Variants of an antibody Fv against a DUF3347 domain-containing protein

The target is a DUF3347 domain-containing protein from Dysgonomonas, or possibly one domain of it: MKAVDLRKSVVLVFTILLSSMAAFAQNDKRTEAAKEAATLLTNTMAESLDLTQDQKEAVAKYNTAYTMVLFTTTPLSDDMVKEFDSTLDTNLKGVLNDEQYTIWSEKKNDWLTIIKQKVPKEELPE

The starting binder is an antibody Fv: VH: QVQLVQSGAEVKKPGASVKVSCKASGYLSLADDINWVRQAPGQGLEWMGDILIGDGSTQYDKKFQGRVTMTRDTSISTAYMELSRLRSDDTAVYYCARQSWLGPNSGQSAVWGQGTTVTVSS VL: DIQMTQSPSFLSASVGDRVTITCRASQGKSDQFAWYQQKPEKAPKRLIYAASNLDSGVPSRFSGSGSGTEFTLTISSLQPEDFATYYCQQNFKATYTFGQGTKLEIK

This is the structural model for those sequences.
């Protein structure tokens, strides 16, 4: 094997290791941001919808699953976001009563826009 | 395609504990739930609880609260269910089942493990 | 306290028959109903999710319908491989509740 090929292999392995470490640290940040966003959304919903304790626990679980996929899926397509939104809506319909669900349906675009603004972005080259 | 492979059959005495493992052979999303469901001989399905893979948060049916612990190790794609203070009426087949929230038709398959028979007898 | 009651608990039918199994929840307002088929010595297999959606690879003779507290599974033309036990399941407040099962037997 030529020395140039070995250098490329060593550089590639080192680059993969650095990329993996950076991706691992980015996923930790994304996971923590996801937990914080889920807490914000859950507390907003608990107050605005007057959730019972049992409802709040279920809502917290669904919101956390939602923010975990939303914040850790890369690349994130519009179709994926629509599916995640639809799944969350379906799950919440199973927890909320009719009046609560009506309010959720009216507010969800505003609330989820705030959550989506919190999705960590990769740095873009200039 | 994900498959769930569970640990082998267990024979236990009353008062002991059992820990059943559930290993995924494919990708597990951080938004996947692993559900644990048991079935006593000749009986129906009984949900015990679940665990969210992403943060390890758990939810237990009140019947098992205080006796069950569900955990996971994301590095080896494995979930665990431990049931303590076993009684003879805990004799059952214990299943793990995955529900995925990712991908098109997110409800497409609740993938089930093959089951683990736990027998509790004197 | 959620109860899921299937009707009937036992059903005897012939190949080619149309069968209907009904599941009623004692409370809850969820379209998160699923139907499972379980054959002897096998894990359950999901057939229907979200009340009416067919899982991938499930034959079109299976269908689900209903809303609120009452849901049905219909098999339009029974095949030999359809003789099994069927369970409904509701996801309510992030917990799962199964019906008691319907054993579908050959007449």
């Amino acid at each position: 094997m030529k020395a140039v090929d070995l250098r490329k292999s060593v550089v590639l392995v080192f680059t993969i290791l650095l990329s993996s470490m950076a991706a691992f640290a980015q996923n930790d940040k994304r996971t923590e941001a996801a937990k914080e966003a889920a807490t914000l959304l859950t507390n907003t919903m608990a107050e605005s919808l007057d959730l019972t304790q049992d409802q709040k626990e279920a809502v917290a679980k669904y919101n956390t699953a939602y923010t975990m996929v939303l914040f850790t899926t890369t690349p994130l397509s519009d179709d994926m976001v629509k599916e995640f939104d639809s799944t969350l809506d379906t799950n919440l319909k199973g927890v909320l009563n009719d009046e609560q669900y009506t309010i959720w349906s009216e507010k969800k675009n505003d609330w989820l826009t705030i959550i989506k603004q919190k999705v960590p972005k990769e740095e873009l080259p200039e | 395609q994900v498959q769930l492979v569970q640990s082998g059959a267990e024979v236990k005495k009353p008062g002991a504990s059992v820990k059943v493992s559930c290993k995924a052979s494919g990708y597990l999303s951080l938004a996947d739930d692993i559900n644990w469901v048991r079935q006593a001989p000749g009986q129906g399905l009984e949900w015990m609880g679940d665990i969210l893979i992403g943060d390890g948060s758990t939810q237990y049916d009140k019947k098992f609260q205080g006796r069950v612990t569900m955990t996971r190790d994301t590095s080896i794609s494995t979930a665990y269910m431990e049931l303590s203070r076993l009684r003879s009426d805990d004799t059952a087949v214990y299943y793990c089942a995955r529900q995925s929230w990712l991908g098109p038709n997110s409800g497409q398959s609740a993938v089930w493990g093959q089951g683990t028979t736990v027998t509790v007898s004197s | 306290d959620i109860q899921m009651t299937q009707s009937p608990s036992f059903l005897s039918a012939s190949v080619g028959d149309r069968v209907t199994i009904t599941c009623r929840a004692s409370q809850g307002k969820s379209d998160q109903f699923a139907w499972y088929q379980q054959k002897p010595e096998k894990a359950p297999k999901r057939l229907i999710y979200a009340a009416s959606n067919l899982d991938s690879g499930v034959p079109s003779r299976f269908s689900g319908s209903g809303s609120g507290t009452e849901f049905t599974l219909t098999i339009s033309s029974l095949q030999p491989e359809d003789f099994a036990t069927y369970y409904c399941q509701q996801n309510f407040k992030a917990t799962y509740t199964f019906g008691q099962g319907t054993k579908l037997e050959i007449k």

Binder residues are marked VH or VL, and unmarked residues belong to the target. Numbering runs sequentially along each chain and follows no antibody scheme. All structures are computed models, and every effect on binding is predicted from them, not measured.

The site is largely helical, formed mainly by the stretches from D54 to T72 and from E83 to L96. In the starting model, VH D33 and VH D50 form salt bridges with K61. CDR-H3 lays VH W101 against Y62, A65, T87 and N91, and VH L102 against V69 and F84. CDR-L3 meets A58 and Y62, while CDR-L1 reaches T90, N91, G94 and D98. Each step is made on, and compared with, the working design, meaning the best variant so far.

1. VH G54L + VH G103K ranks worse than the start and is set aside. The glycines, in CDR-H2 and CDR-H3, only graze M68 and E83 respectively. The variant cannot be placed reliably on the target, so its contacts are unknown. Either loop may need the flexibility or small size of glycine, but the two effects cannot be separated.

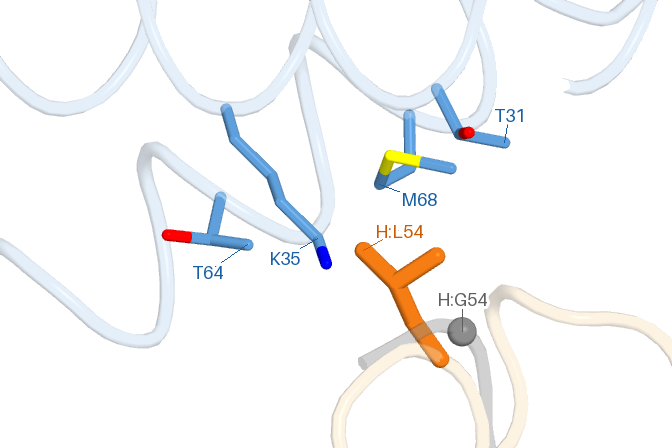
VH G54L beside T31, K35, T64 and M68, with the old side chain in gray, the new one in orange and target residues in blue. Throughout, dashed lines are the polar contacts of just the one model drawn; the text follows the consensus of the predictions, so the two can differ.

2. VL F92S + VL T95R is predicted to bind better and becomes the working design. Both positions lie in CDR-L3. VL S92 brushes G94 just as the phenylalanine does, and neither residue at VL 95 holds a consistent target contact. Nearby, VL A94 gains contact with K61, while VL N91 loses its hydrogen bond to Y62. These contacts do not explain the improvement.

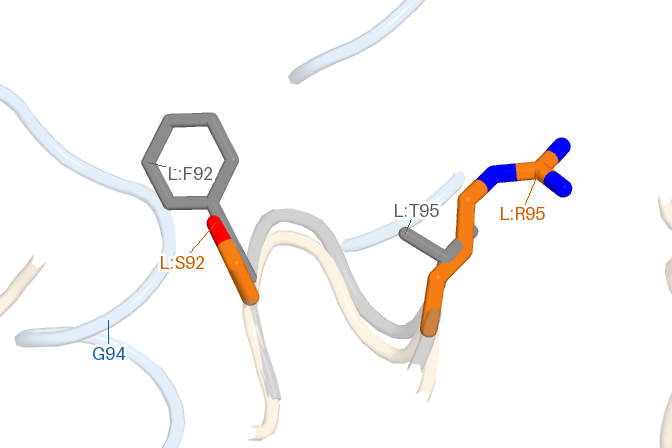
VL F92S + VL T95R, shown with target residue G94.

3. With VH G103N + VL A94M the design ranks worse, and neither mutation is kept. Beforehand, VH G103 lies at the margin of E83 and T87, whereas VL A94 sits against A58, K61 and Y62 and hydrogen-bonds to Y62 through its backbone. No dependable model of the new complex emerges. Methionine may be too large for the alanine's place, although the loss of the glycine could equally be responsible.

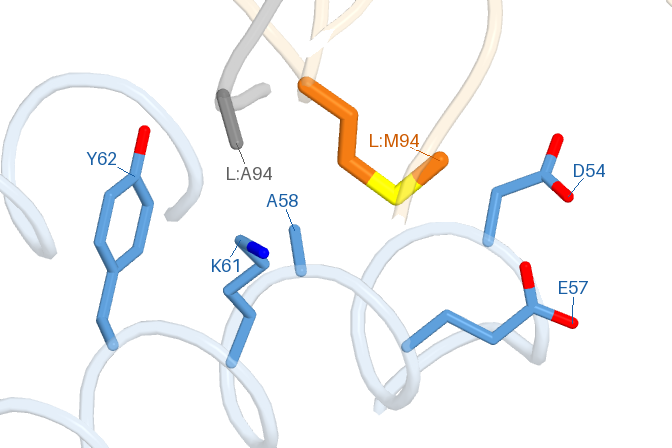
VL A94M among target residues D54, E57, A58, K61 and Y62.

4. VH D55G + VH P104R is predicted to be very harmful and is discarded. Both original residues are peripheral: VH D55 in CDR-H2 skims K35, T64 and M68, and VH P104 in CDR-H3 skims E83. The variant's binding geometry is uncertain. Arginine could in principle pair with E83, but removing a proline and adding a glycine both loosen a backbone, which may cost the loops their shape.

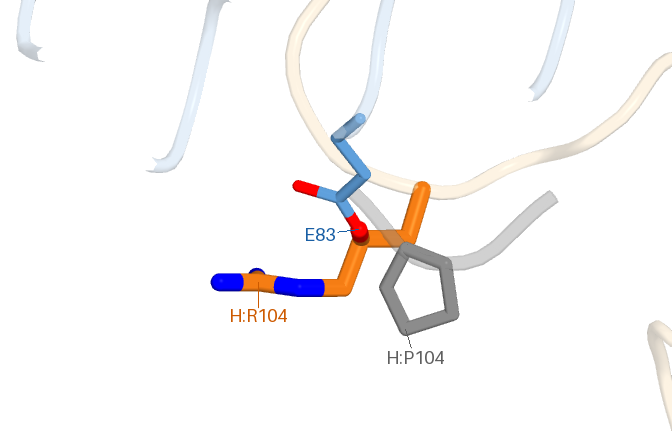
VH P104R, shown with target residue E83.

5. The single mutation VL K93L ranks far better and is carried forward. In this CDR-L3 position, lysine makes only glancing contact with A58, Y62, G94 and V95, whereas leucine settles against D54 and Q55. VH D55 also comes to rest on T64, and the hydrogen bond from VL N91 to Y62 returns. Even polar residues offer carbon atoms for packing, and a compact leucine probably uses that surface better than a long, mobile lysine.

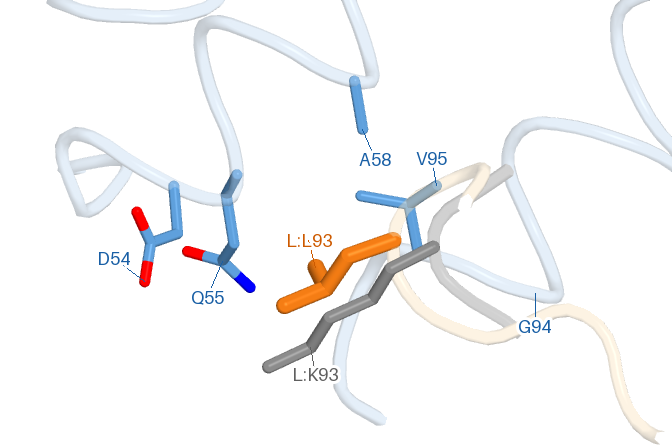
VL K93L with target residues D54, Q55, A58, G94 and V95.

6. VL D31N + VL A94R is predicted to bind far worse, so the working design stands. In CDR-L1, VL D31N gives up only a faint contact with the target's K93. The larger change is at VL 94, where alanine's packing against A58 and Y62 gives way to an arginine that hardly reaches D54. VL S30 gains contact with G94. As in step 3, a long side chain at VL 94 may not fit, though neither step isolates it.

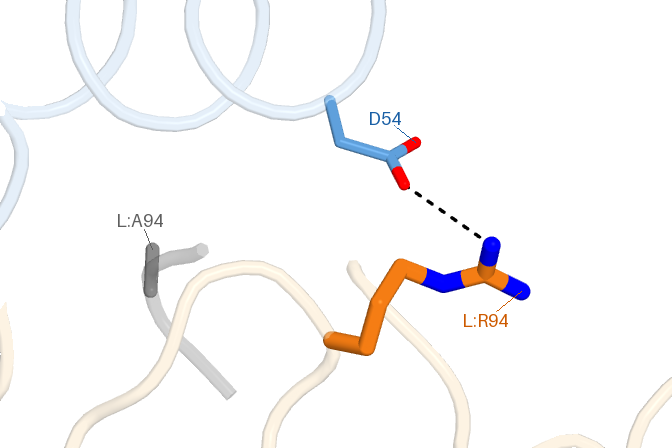
VL A94R near target residue D54, with the old binder laid onto the new pose.

7. Combining VH L52H + VL L93F gives a variant that ranks far worse and is dropped. In CDR-H2, VH 52 shifts its contact from T64 to A65. VL F93 retains Q55 but trades D54 for V95. Elsewhere VH L30 leaves M68, and VL A94 gains K61. Both rings still find target surface, so the penalty may reflect a poorer match of shape when a flat ring replaces a branched leucine, at either position or both.

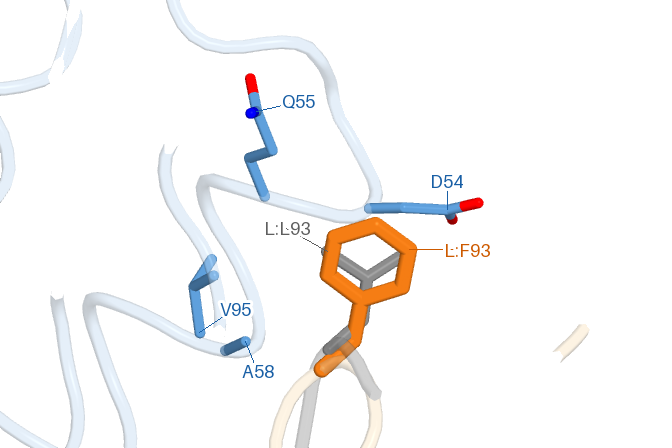
VL L93F beside target residues D54, Q55, A58 and V95.

8. VL K29T is predicted to be harmful, and the lysine stays. This CDR-L1 residue donates a hydrogen bond to the backbone of L96, in a target loop, whereas threonine makes no lasting contact and is presumably too short. The contact of VH D55 with T64 and the bond from VL N91 to Y62 also disappear. New packing, by VH W101 on Y66 and L88 and by VL Q32 on T90, evidently does not compensate.

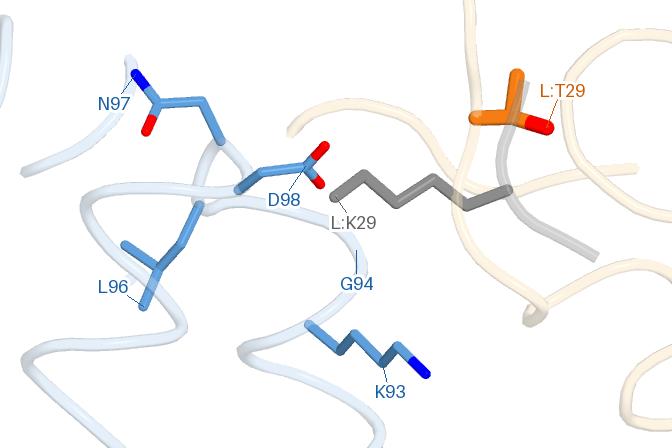
VL K29T with target residues K93, G94, L96, N97 and D98.

9. VL K29R + VL L93G ranks far worse and is not retained. Arginine preserves the positive charge but lies against G94 instead of bonding to the L96 backbone. Glycine gives up the packing on D54 and Q55, leaving marginal contacts with A58, G94 and V95, and VL N91 again loses its bond to Y62. Steps 5 and 8 suggest that both mutations could contribute.

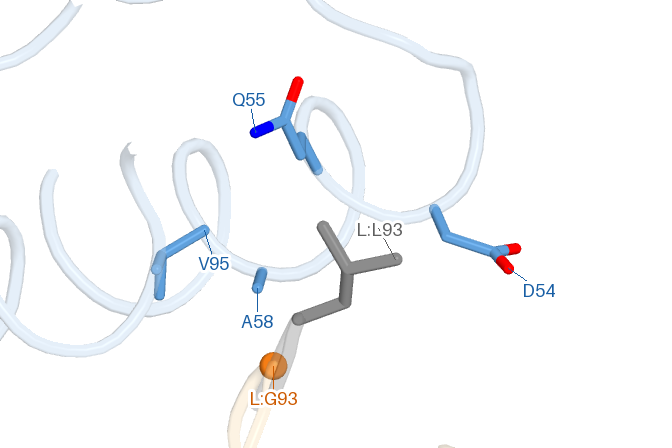
VL L93G, shown with target residues D54, Q55, A58 and V95.

10. On its own, VL A94D is predicted to bind far worse and is rejected. The aspartate meets K61 and forms a salt bridge with it, and VH L52 also gains contact with that lysine. However, the packing against A58 and Y62 is lost, and VL L93 leaves D54. Since VH D33 and VH D50 already pair with K61, another carboxylate probably adds little, while being costly to strip of water in a place suited to a methyl group.

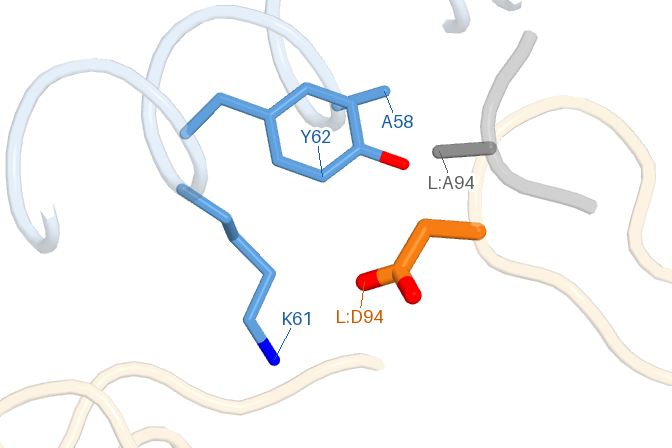
VL A94D among target residues A58, K61 and Y62.

11. VH L102H is predicted to be harmless, ranking about the same, and the working design keeps its leucine. Histidine rests on V69 and F84 as leucine does, and the only other change is a contact between VL A94 and K61. This hydrophobic patch appears to tolerate a small polar ring, which reaches no additional target residues.

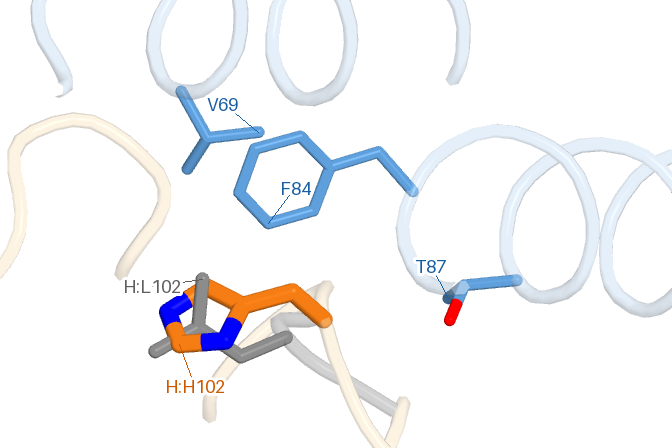
VH L102H beside target residues V69, F84 and T87.

12. The pair VH L30A + VL D31N ranks worse and is left behind. In CDR-H1, VH L30 spans M68 and T72, but alanine reaches only M68. VL 31 exchanges a slight contact with the target's K93 for one with T90. In addition, VH A31 loses A65 and VL L93 loses D54. Reduced hydrophobic coverage is a plausible cause, although VL D31N, also present in step 6, cannot be cleared.

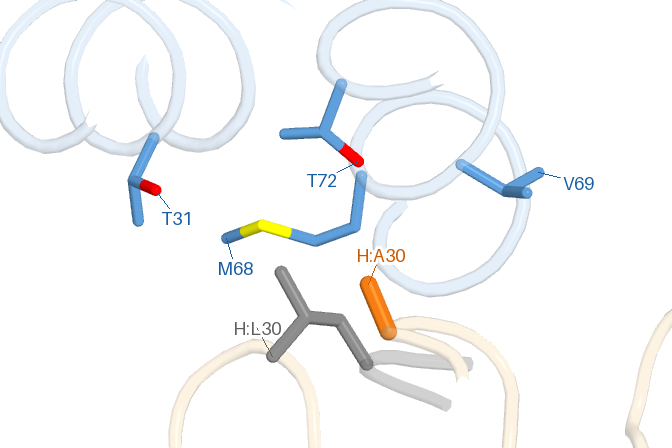
VH L30A with target residues T31, M68, V69 and T72.

13. VH D55F + VL L93K is predicted to be strongly harmful and is not adopted. It replaces the aspartate resting on T64 and the leucine resting on D54 and Q55, and the resulting complex is too uncertain for its contacts to be read. Undoing step 5 probably accounts for some of the loss. Earlier designs with VL K93 do have a defined pose, however, so the bulky phenylalanine may also interfere.

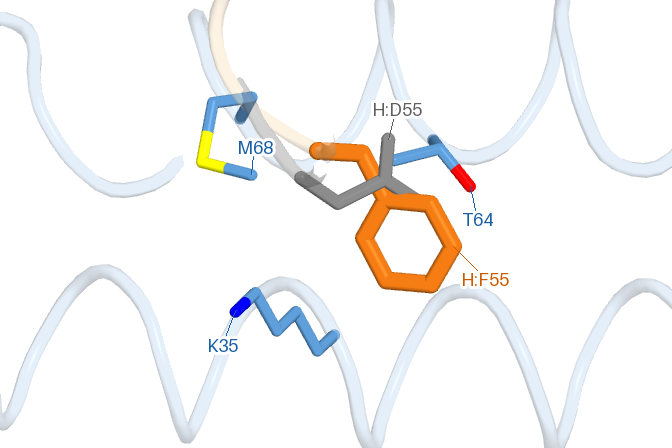
VH D55F near target residues K35, T64 and M68.

14. VH D50S + VH L102F ranks better, and both mutations enter the working design. Phenylalanine keeps V69 and F84 and extends to A65, Y66, T87 and L88, bridging both helical stretches. In CDR-H2, VH S50 replaces a salt bridge to K61 with a hydrogen bond. VH Q59 now also bonds to K61, and VH D33 and VL A94 close against it. VL N91 loses its bond to Y62, and VL L93 its contact with D54. A large nonpolar ring seems to fill the patch better than leucine or histidine, but the rearrangement around K61 may share the credit.

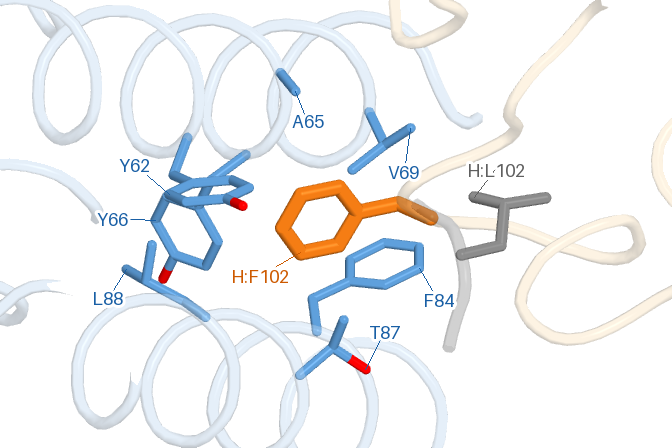
VH L102F among target residues Y62, A65, Y66, V69, F84, T87 and L88.

15. With VH L52I, the design is predicted to bind far worse, so leucine remains. Both isomers contact K61 and T64, and the differences lie among their neighbours: VH D33 and VH Q59 lose their packing against K61, and VH D55 moves from T64 to M68. Isoleucine branches closer to the backbone and may disturb the arrangement around K61, even while keeping the same partners.

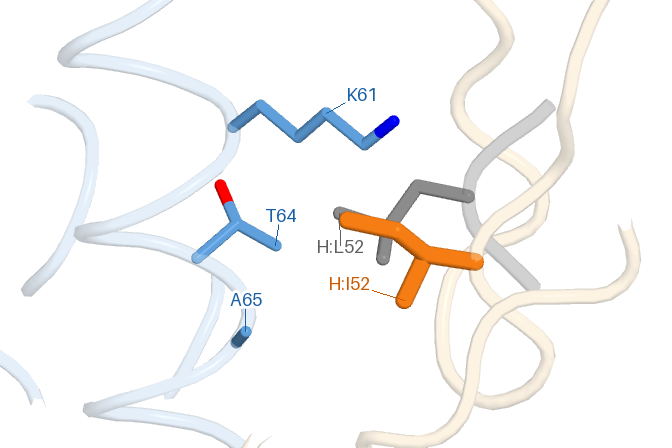
VH L52I beside target residues K61, T64 and A65.

16. VH W101L is predicted to be helpful and is kept. Leucine covers K61, Y62 and A65, just as tryptophan does in the working design. VL N91 regains its hydrogen bond to Y62 and VL L93 returns to D54, while VH Q59 loses packing on K61 and VL Q32 its hydrogen bond to the target's N91. The smaller side chain may leave CDR-L3 room to settle, although it is tested only alongside VH F102.

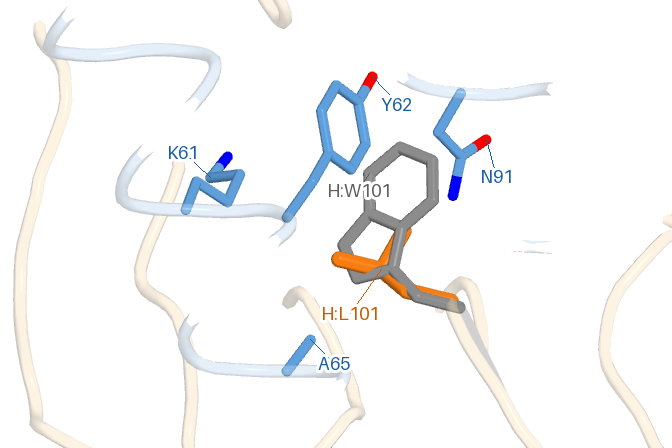
VH W101L with target residues K61, Y62, A65 and N91.

The best design overall is that of step 16, which carries VH D50S + VH W101L + VH L102F + VL F92S + VL K93L + VL T95R. It ranks far better than the start, and its interface is predicted with confidence.

Its sequence is: VH: QVQLVQSGAEVKKPGASVKVSCKASGYLSLADDINWVRQAPGQGLEWMGSILIGDGSTQYDKKFQGRVTMTRDTSISTAYMELSRLRSDDTAVYYCARQSLFGPNSGQSAVWGQGTTVTVSS VL: DIQMTQSPSFLSASVGDRVTITCRASQGKSDQFAWYQQKPEKAPKRLIYAASNLDSGVPSRFSGSGSGTEFTLTISSLQPEDFATYYCQQNSLARYTFGQGTKLEIK

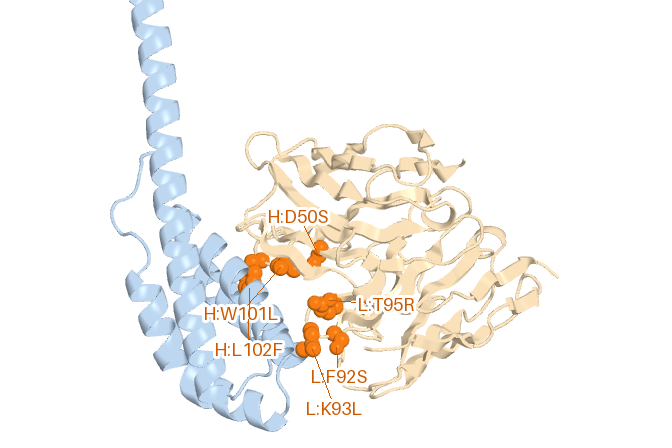
The whole final complex, with the target in pale blue, the binder in pale orange and side chains that differ from the start as orange spheres.

The predictions favor a binder that surrounds K61 and covers the neighbouring hydrophobic surface. In the final model, K61 receives a salt bridge from VH D33, hydrogen bonds from VH S50 and VH Q59, and packing from VH L52, VH L101 and VL A94. Leucine is preferred to isoleucine at VH 52 and to tryptophan at VH 101. Phenylalanine at VH 102, introduced together with VH S50, fills the patch around Y66, V69, F84 and L88.

On the light chain, the models favor leucine at VL 93 against D54 and Q55, a small alanine at VL 94 against A58 and Y62, and a lysine at VL 29 that reaches the L96 backbone. VL N91 bonds to Y62, VL R95 pairs with E57 and VH L30 covers M68, though their separate contributions are untested.

The predictions argue against adding an acid at VL 94 for the sake of a salt bridge, and against shortening VL K29. Less certainly, because the evidence comes from paired mutations, they also disfavor long side chains at VL 94, glycine or phenylalanine at VL 93, and replacement of VH G54, VH D55, VH G103 or VH P104.